# Redesigning a nanobody against a DUF2283 protein

Our target is a DUF2283 domain-containing protein from the Parcubacteria group.

Target sequence: MKRKFLKISYEPEADVLRIEMRRGKLYDTIELGNFIIHLDKNLKPLYMEILKAKDFLLKTNQSVLRQIKEPVAVL

Starting nanobody, numbered sequentially along its chain: QVQLQESGGGLVQAGGSLRLSCAVSGIIASSVSIYWYRQAPGKQRELVAIILISGNAIYADSAKGRFTISRDNTKNTVYLQMDNLKPEDTAVYYCNAFYDFRSYWGQGTQVTVSS

Predicted complex (target, then binder):
């Protein structure tokens, strides 16, 4: 079975990162901290919103860069 | 198609109250989350409150305890009740909805709180 493509978008005016998982009719919404998950009638996720996304993205980027042993020297 | 229109802004003294309205057309307001943002001059737009399709609300720290978001499904309208207003609440207030992977904004309503 083929996976659906994830579509990721950022809205600067709202500072929200959105992750589309599938299309469908919105039935319910779950809040988990800064994460809002939108669900269909079968409780399958349609898309997710990450509030205050700049802070989340900076922390994620810092974590990834730490896994790269040394910072890249800029000449 | 999808349109949002804010109203209810104005000038109010500190400690006063205002109720903002977000009239929604082109979609059913209870079928999407509706957001309130505000933007003061020279500052970035910031989240104030969200009403989820369940009717549950999420508030920014600056709004907790003073602001209440609600929805009237018979009028297809979302409200922001703002109590105990402070000069720091002075801003243009915008309602916003995300529908079918598009973001829709109203034109904004000015709130000015004098000391």
């Amino acid at each position: 079975m083929k996976r659906k493509f994830l579509k990721i978008s950022y809205e600067p005016e709202a500072d929200v990162l959105r992750i589309e998982m599938r299309r469908g009719k919105l039935y319910d919404t779950i809040e988990l901290g800064n994460f809002i998950i939108h669900l269909d009638k079968n409780l399958k996720p349609l898309y997710m919103e990450i509030l205050k996304a700049k802070d989340f993205l900076l922390k994620t980027n810092q974590s990834v860069l730490r896994q790269i042993k040394e910072p890249v020297a800029v000449l | 198609q999808v349109q949002l229109q804010e109203s209810g802004g104005g000038l109010v003294q500190a400690g006063g109250s205002l109720r903002l309205s977000c009239a929604v057309s082109g979609i059913i307001a209870s079928s999407v989350s509706i957001y309130w943002y505000r933007q003061a001059p020279g500052k970035q737009r910031e989240l104030v409150a969200i009403i989820l399709i369940s009717g549950n609300a999420i508030y920014a720290d600056s709004a907790k305890g003073r602001f209440t978001i609600s929805r009237d499904n018979t009028k297809n309208t979302v409200y922001l009740q703002m109590d105990n207003l402070k000069p720091e609440d002075t801003a243009v207030y915008y309602c916003n909805a995300f529908y079918d992977f598009r973001s829709y904004w109203g034109q904004g309503t000015q709130v000015t709180v004098s000391s």

Every structure and every verdict on binding here comes from a computed prediction, not a measurement.

## Step 1: S33G and Y35M

For the binder carrying S33G and Y35M, both in CDR1, predicted association with the target is less favorable than for the starting design. S33 only grazes the target's T29 and H38, but Y35 hydrogen bonds to its E49. Methionine lacks tyrosine's hydroxyl, and glycine may loosen the backbone. Either could be the cause, since the variant cannot be placed reliably on the target. We keep the starting design.

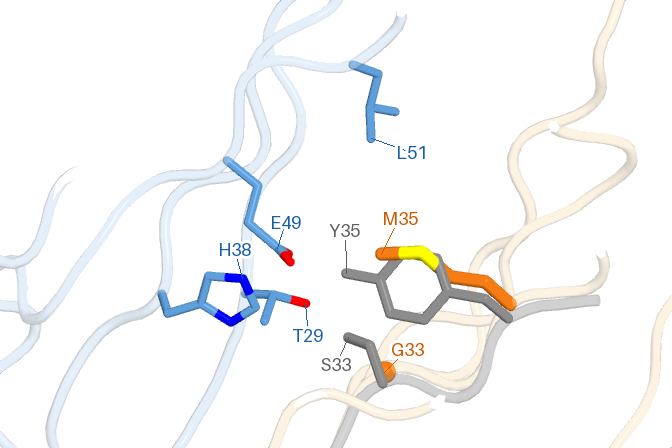
Y35M and S33G near target T29, H38, E49 and L51, with old side chains gray, new ones orange and target residues blue. Throughout, dashed lines are the polar contacts of just the one model drawn; the discussion ignores those that don't recur across predictions.

## Step 2: S33D and S103L

Applied to the starting design, S33D in CDR1 and S103L in CDR3 are predicted to disfavor binding, so we drop them. S103 hydrogen bonds to the target's E11, which a leucine side chain cannot do. Aspartate at 33, meanwhile, brings negative charge toward an already acidic face. Both explanations are plausible, but we have no trustworthy model of this complex to check them against.

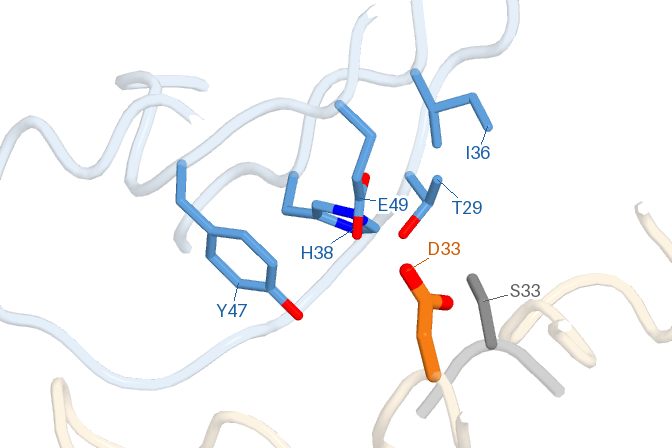
S33D beside target T29, I36, H38, Y47 and E49.

## Step 3: S54D and F101I

With S54D in CDR2 and F101I in CDR3, the modelled interaction is undermined. S54 has no lasting partner, whereas F101 rests against the target's E20, R23 and Y47. Isoleucine may cover that patch poorly, or the new aspartate may be repelled by the target's acids. The variant's position is too uncertain to tell, and neither change stays.

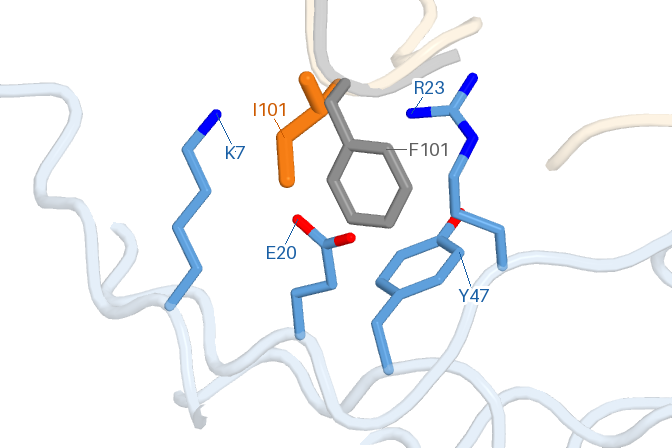
F101I, laid onto the earlier design's pose, with target K7, E20, R23 and Y47.

## Step 4: I53W and F98R

The variant with I53W in CDR2 and F98R in CDR3 has lower predicted affinity than the starting design, and we set it aside. I53 lies against the target's L26, Y27 and D28, where tryptophan may be too bulky. F98 leans on the target's R18 and Y47, so arginine could put one positive charge beside another. We infer both from the old contacts, because no dependable arrangement emerges for the variant.

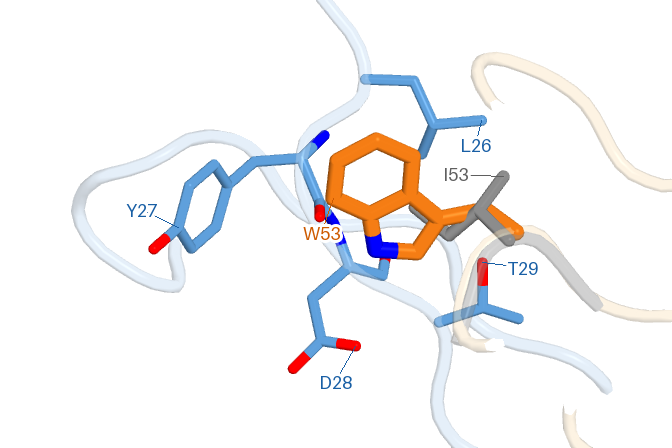
I53W, overlaid on the earlier design's pose, with target L26, Y27, D28 and T29.

## Step 5: D100S

Here we examine D100S, alone, in CDR3. Predicted binding is essentially unaffected. D100 forms a salt bridge with the target's R23, and serine gives that up without finding another steady partner. Why so little cost? Perhaps because charged groups can be nearly as well satisfied by water as by each other. With nothing gained, we keep D100.

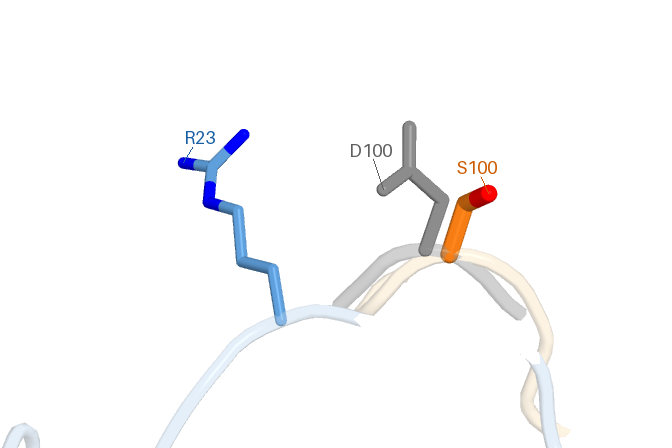
D100S next to target R23.

## Step 6: F98G and D100S

With F98G and D100S introduced into CDR3, the binder's predicted affinity falls, and we discard the pair. We have just seen that D100S alone makes little difference, so suspicion lands on F98G. Glycine removes the whole ring that sits against the target's R18 and Y47, probably leaving a gap and a floppier loop, although the model settles on no clear binding mode.

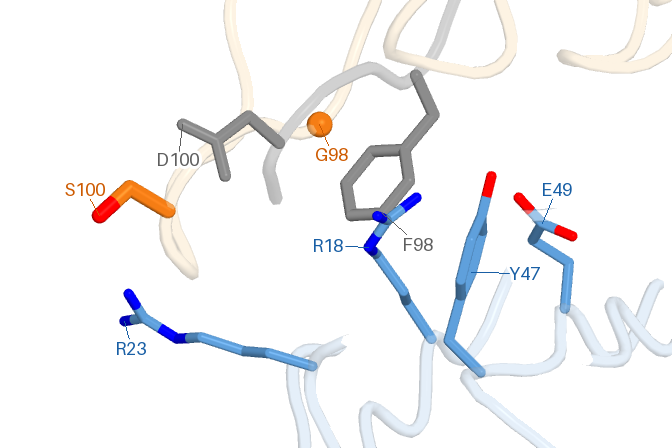
F98G and D100S with target R18, R23, Y47 and E49.

## Step 7: S31G and Y35I

For the binder carrying S31G and Y35I in CDR1, computed association is disfavored relative to the starting design, still our best design so far. S31 merely brushes the target's L26, while isoleucine at 35 cannot supply the hydrogen bond to its E49. The new contacts are uncertain. As in step 1, the tyrosine looks valuable, but both times a new glycine could share the blame.

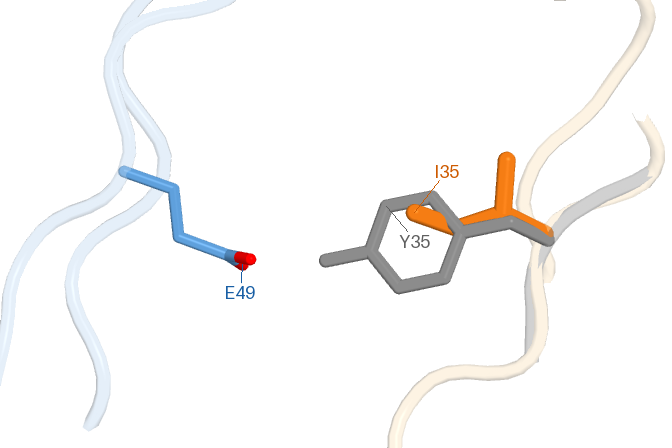
Y35I, superimposed on the earlier design's pose, with target E49.

## Step 8: S33A and S54N

Applied to the starting design, S33A in CDR1 and S54N in CDR2 are predicted to favor binding. A33 keeps just a light touch on the target's H38. N54 hydrogen bonds to the target's T29, where serine had no regular contact, so the longer reach of the amide is an attractive explanation. Alanine may contribute too, and we cannot separate them. We carry both forward.

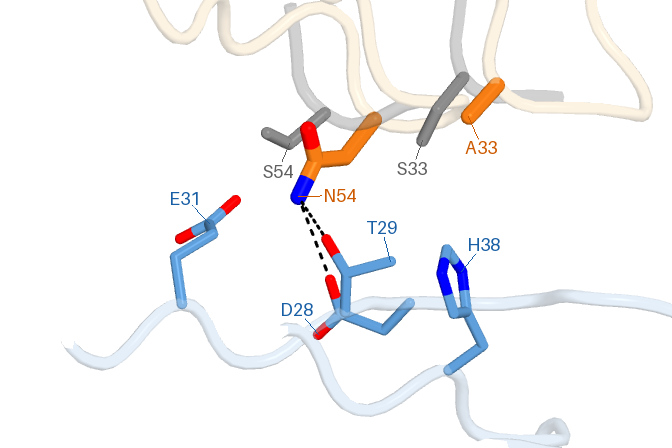
S54N and S33A with target D28, T29, E31 and H38.

## Step 9: L52V

Through L52V in CDR2, the predicted interaction is reinforced. Going into this step, L52 sits against the target's E31 and I36. Valine sits against its T29 instead, and the whole binder shifts.

Notice how far the effects travel. The binder's Y35 gains a hydrogen bond to target H38 and packs against target E49. In the framework, Q44 trades its hydrogen bond to target K54 for one to the backbone of target P12. The binder's Y37 loses its bond to the backbone of target A14, and its I58 leaves target I36. The shorter side chain seems to let the binder seat itself better overall, and we keep it.

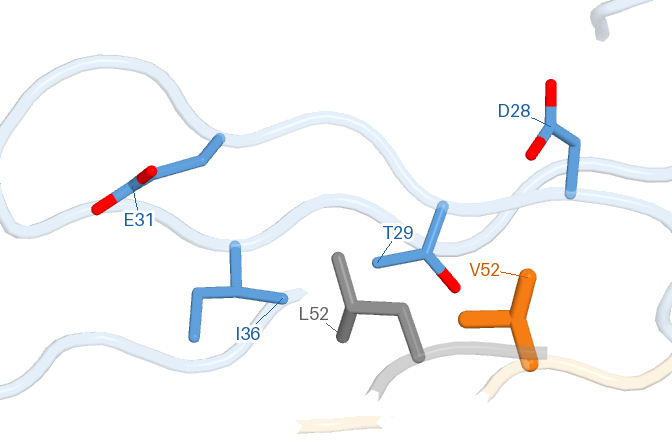
L52V among target D28, T29, E31 and I36.

## Step 10: I53V

The variant with I53V, next door in CDR2, has higher predicted affinity than the best design so far. Valine touches the same target residues, L26 and Y27, while the binder's Q44 and N54 actually lose hydrogen bonds to the backbone of target E13 and Y27, respectively. So the contacts do not explain the gain, though a smaller side chain may fit more comfortably. V53 stays.

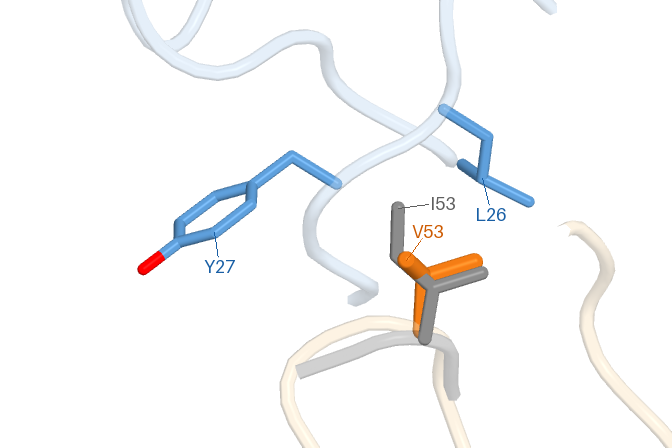
I53V against target L26 and Y27.

## Step 11: V32F and I58H

Now we examine V32F in CDR1 with I58H in CDR2. Predicted binding is diminished, and we keep neither. Position 32 only skims the target's L26 with either side chain. I58, however, lies along the target's T29, I30 and E31, and histidine retreats to T29 alone, hydrogen bonding to its backbone. The binder's Q44 also regains its bond to target E13. The lost packing may outweigh these bonds, though the bulk of F32 could also matter.

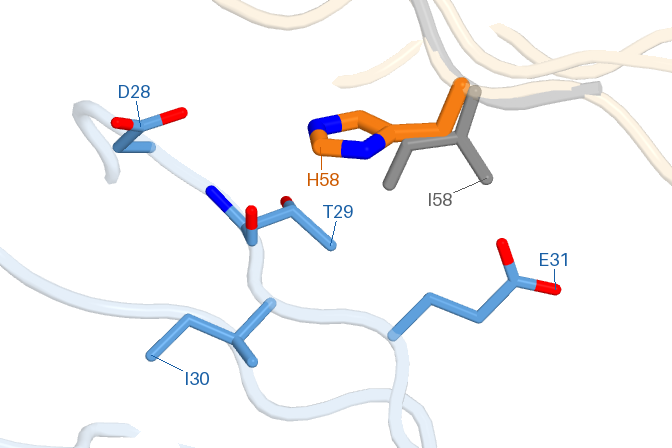
I58H alongside target D28, T29, I30 and E31.

## Step 12: V53I and N54F

With V53I and N54F introduced into CDR2, predicted affinity drops. By now, N54 packs against target Y27, pairs with it backbone to backbone, and hydrogen bonds to target D28. Phenylalanine retains only the packing. Isoleucine at 53 keeps target L26 but loses Y27, and it reverses the favorable change of step 10. Both changes probably cost something, so we stay with V53 and N54.

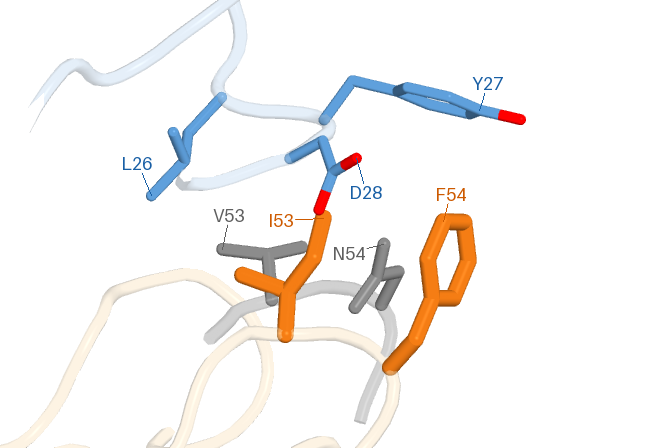
V53I and N54F with target L26, Y27 and D28.

## Step 13: I50S

For the binder carrying I50S in CDR2, modelled association is less favorable than for the best design so far. I50 meets the target's I36, one hydrophobic side chain against another, and small, polar serine loses that contact. The binder's I58 also comes away from target I30. A new hydrogen bond from binder N56 to target D28 apparently cannot compensate. This single change argues for nonpolar bulk at 50, and we retain isoleucine.

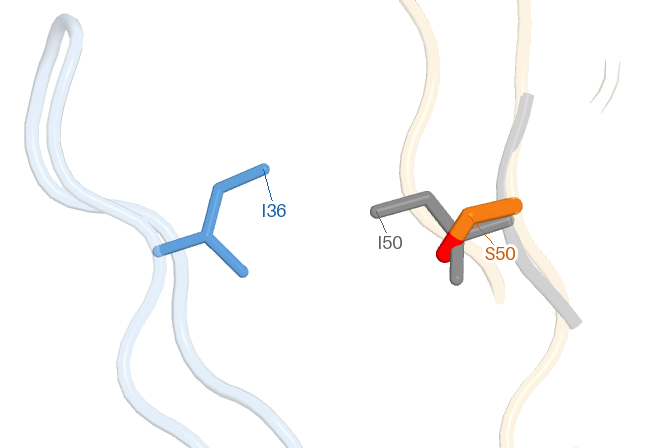
I50S opposite target I36.

## Step 14: V52L and S103N

Applied to the best design so far, V52L in CDR2 and S103N in CDR3 are predicted to disfavor binding strongly. Locally, you might not expect that. L52 still touches target T29, N103 hydrogen bonds to target E11 and R18, and the framework's R45 gains a salt bridge with target E13.

But the binder's Y35 loses its bond to target H38, its I50 leaves target I36, and its R45 leaves target A14. Restoring leucine plausibly disturbs the seating gained in step 9, although N103 may add to the damage. We reject both.

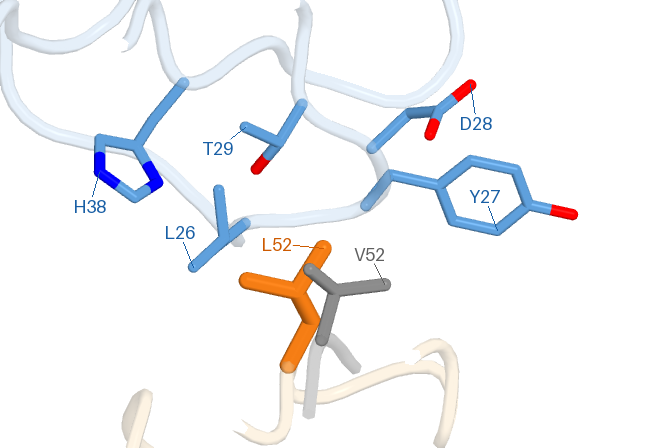
V52L with target L26, Y27, D28, T29 and H38.

## Step 15: V32T and F101H

With V32T in CDR1 and F101H in CDR3, the computed interaction is strengthened. At this stage F101 spreads over the target's K7, I8, S9 and E20. Histidine concentrates on E20, packing against it and adding a hydrogen bond, which suits a polar ring facing a carboxylate. The binder's F98 now reaches target E20 too, and its framework L47 meets target L51. T32 makes only glancing contact with target L26 and Y47. The contacts point toward histidine, but the changes are not tested apart. Both go forward.

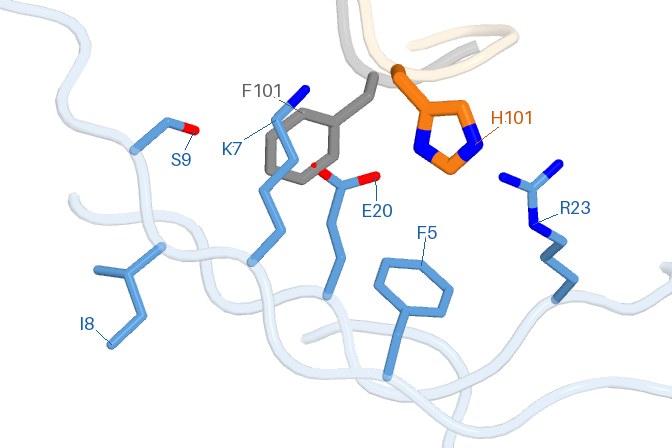
F101H with target F5, K7, I8, S9, E20 and R23.

## Step 16: T32L and I58L

The variant with T32L in CDR1 and I58L in CDR2 has lower predicted affinity than the best design so far. L32 still grazes target L26 but no longer Y47. L58 keeps target T29 and I30 but misses E31, and the binder's V52 loses target D28. As in step 11, reduced coverage of this strand may be responsible, though again position 32 changes too. We adopt neither.

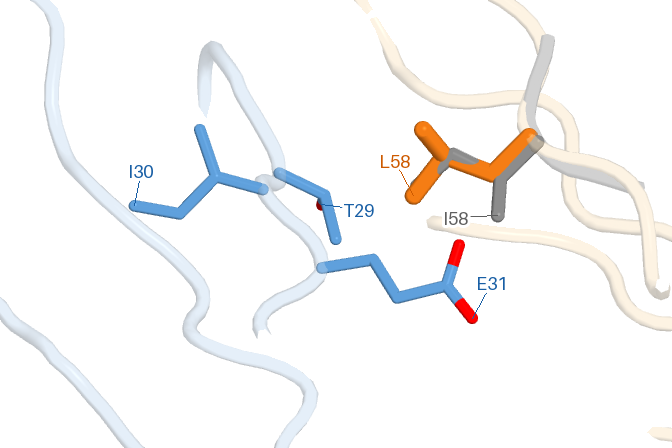
I58L beside target T29, I30 and E31.

## What this target wants from a binder

The best design overall comes from step 15 and carries V32T, S33A, L52V, I53V, S54N and F101H. Its predicted binding is far better than the starting design's, and its interface is modelled with confidence.

Final sequence: QVQLQESGGGLVQAGGSLRLSCAVSGIIASSTAIYWYRQAPGKQRELVAIIVVNGNAIYADSAKGRFTISRDNTKNTVYLQMDNLKPEDTAVYYCNAFYDHRSYWGQGTQVTVSS

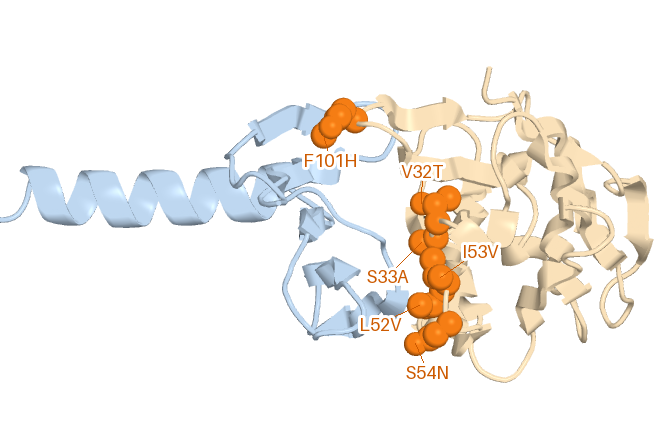
The whole final complex, with the target pale blue, the binder pale orange and the side chains that differ from the start as orange spheres.

So what do we take home? Along the target's stretch from L26 to E31, and at its I36, the predictions favor beta-branched hydrophobic residues in CDR2: valine at 52 and 53, and isoleucine at 50 and 58. Beside them, the preferred designs have asparagine at 54, which ends up hydrogen bonding to target Y27 and D28.

Toward the target's glutamates, the predictions favor hydrogen bond donors: Y35 for target E49, with a further bond to H38, H101 for target E20, and S103 and W105 for target E11. An aromatic ring at binder position 98 covers target R18, E20 and Y47. The framework takes part too, with Y37, Q44 and R45 holding the target's loop from P12 to A14. The salt bridge from binder D100 appears dispensable in the starting design.

The predictions discourage larger side chains at 52 and 53 and a small polar one at 50. They also lean against replacing Y35, I58 or F98, although that evidence comes from paired changes. Above all, they favor a snug fit across the whole interface over extra polar contacts gained at the expense of packing.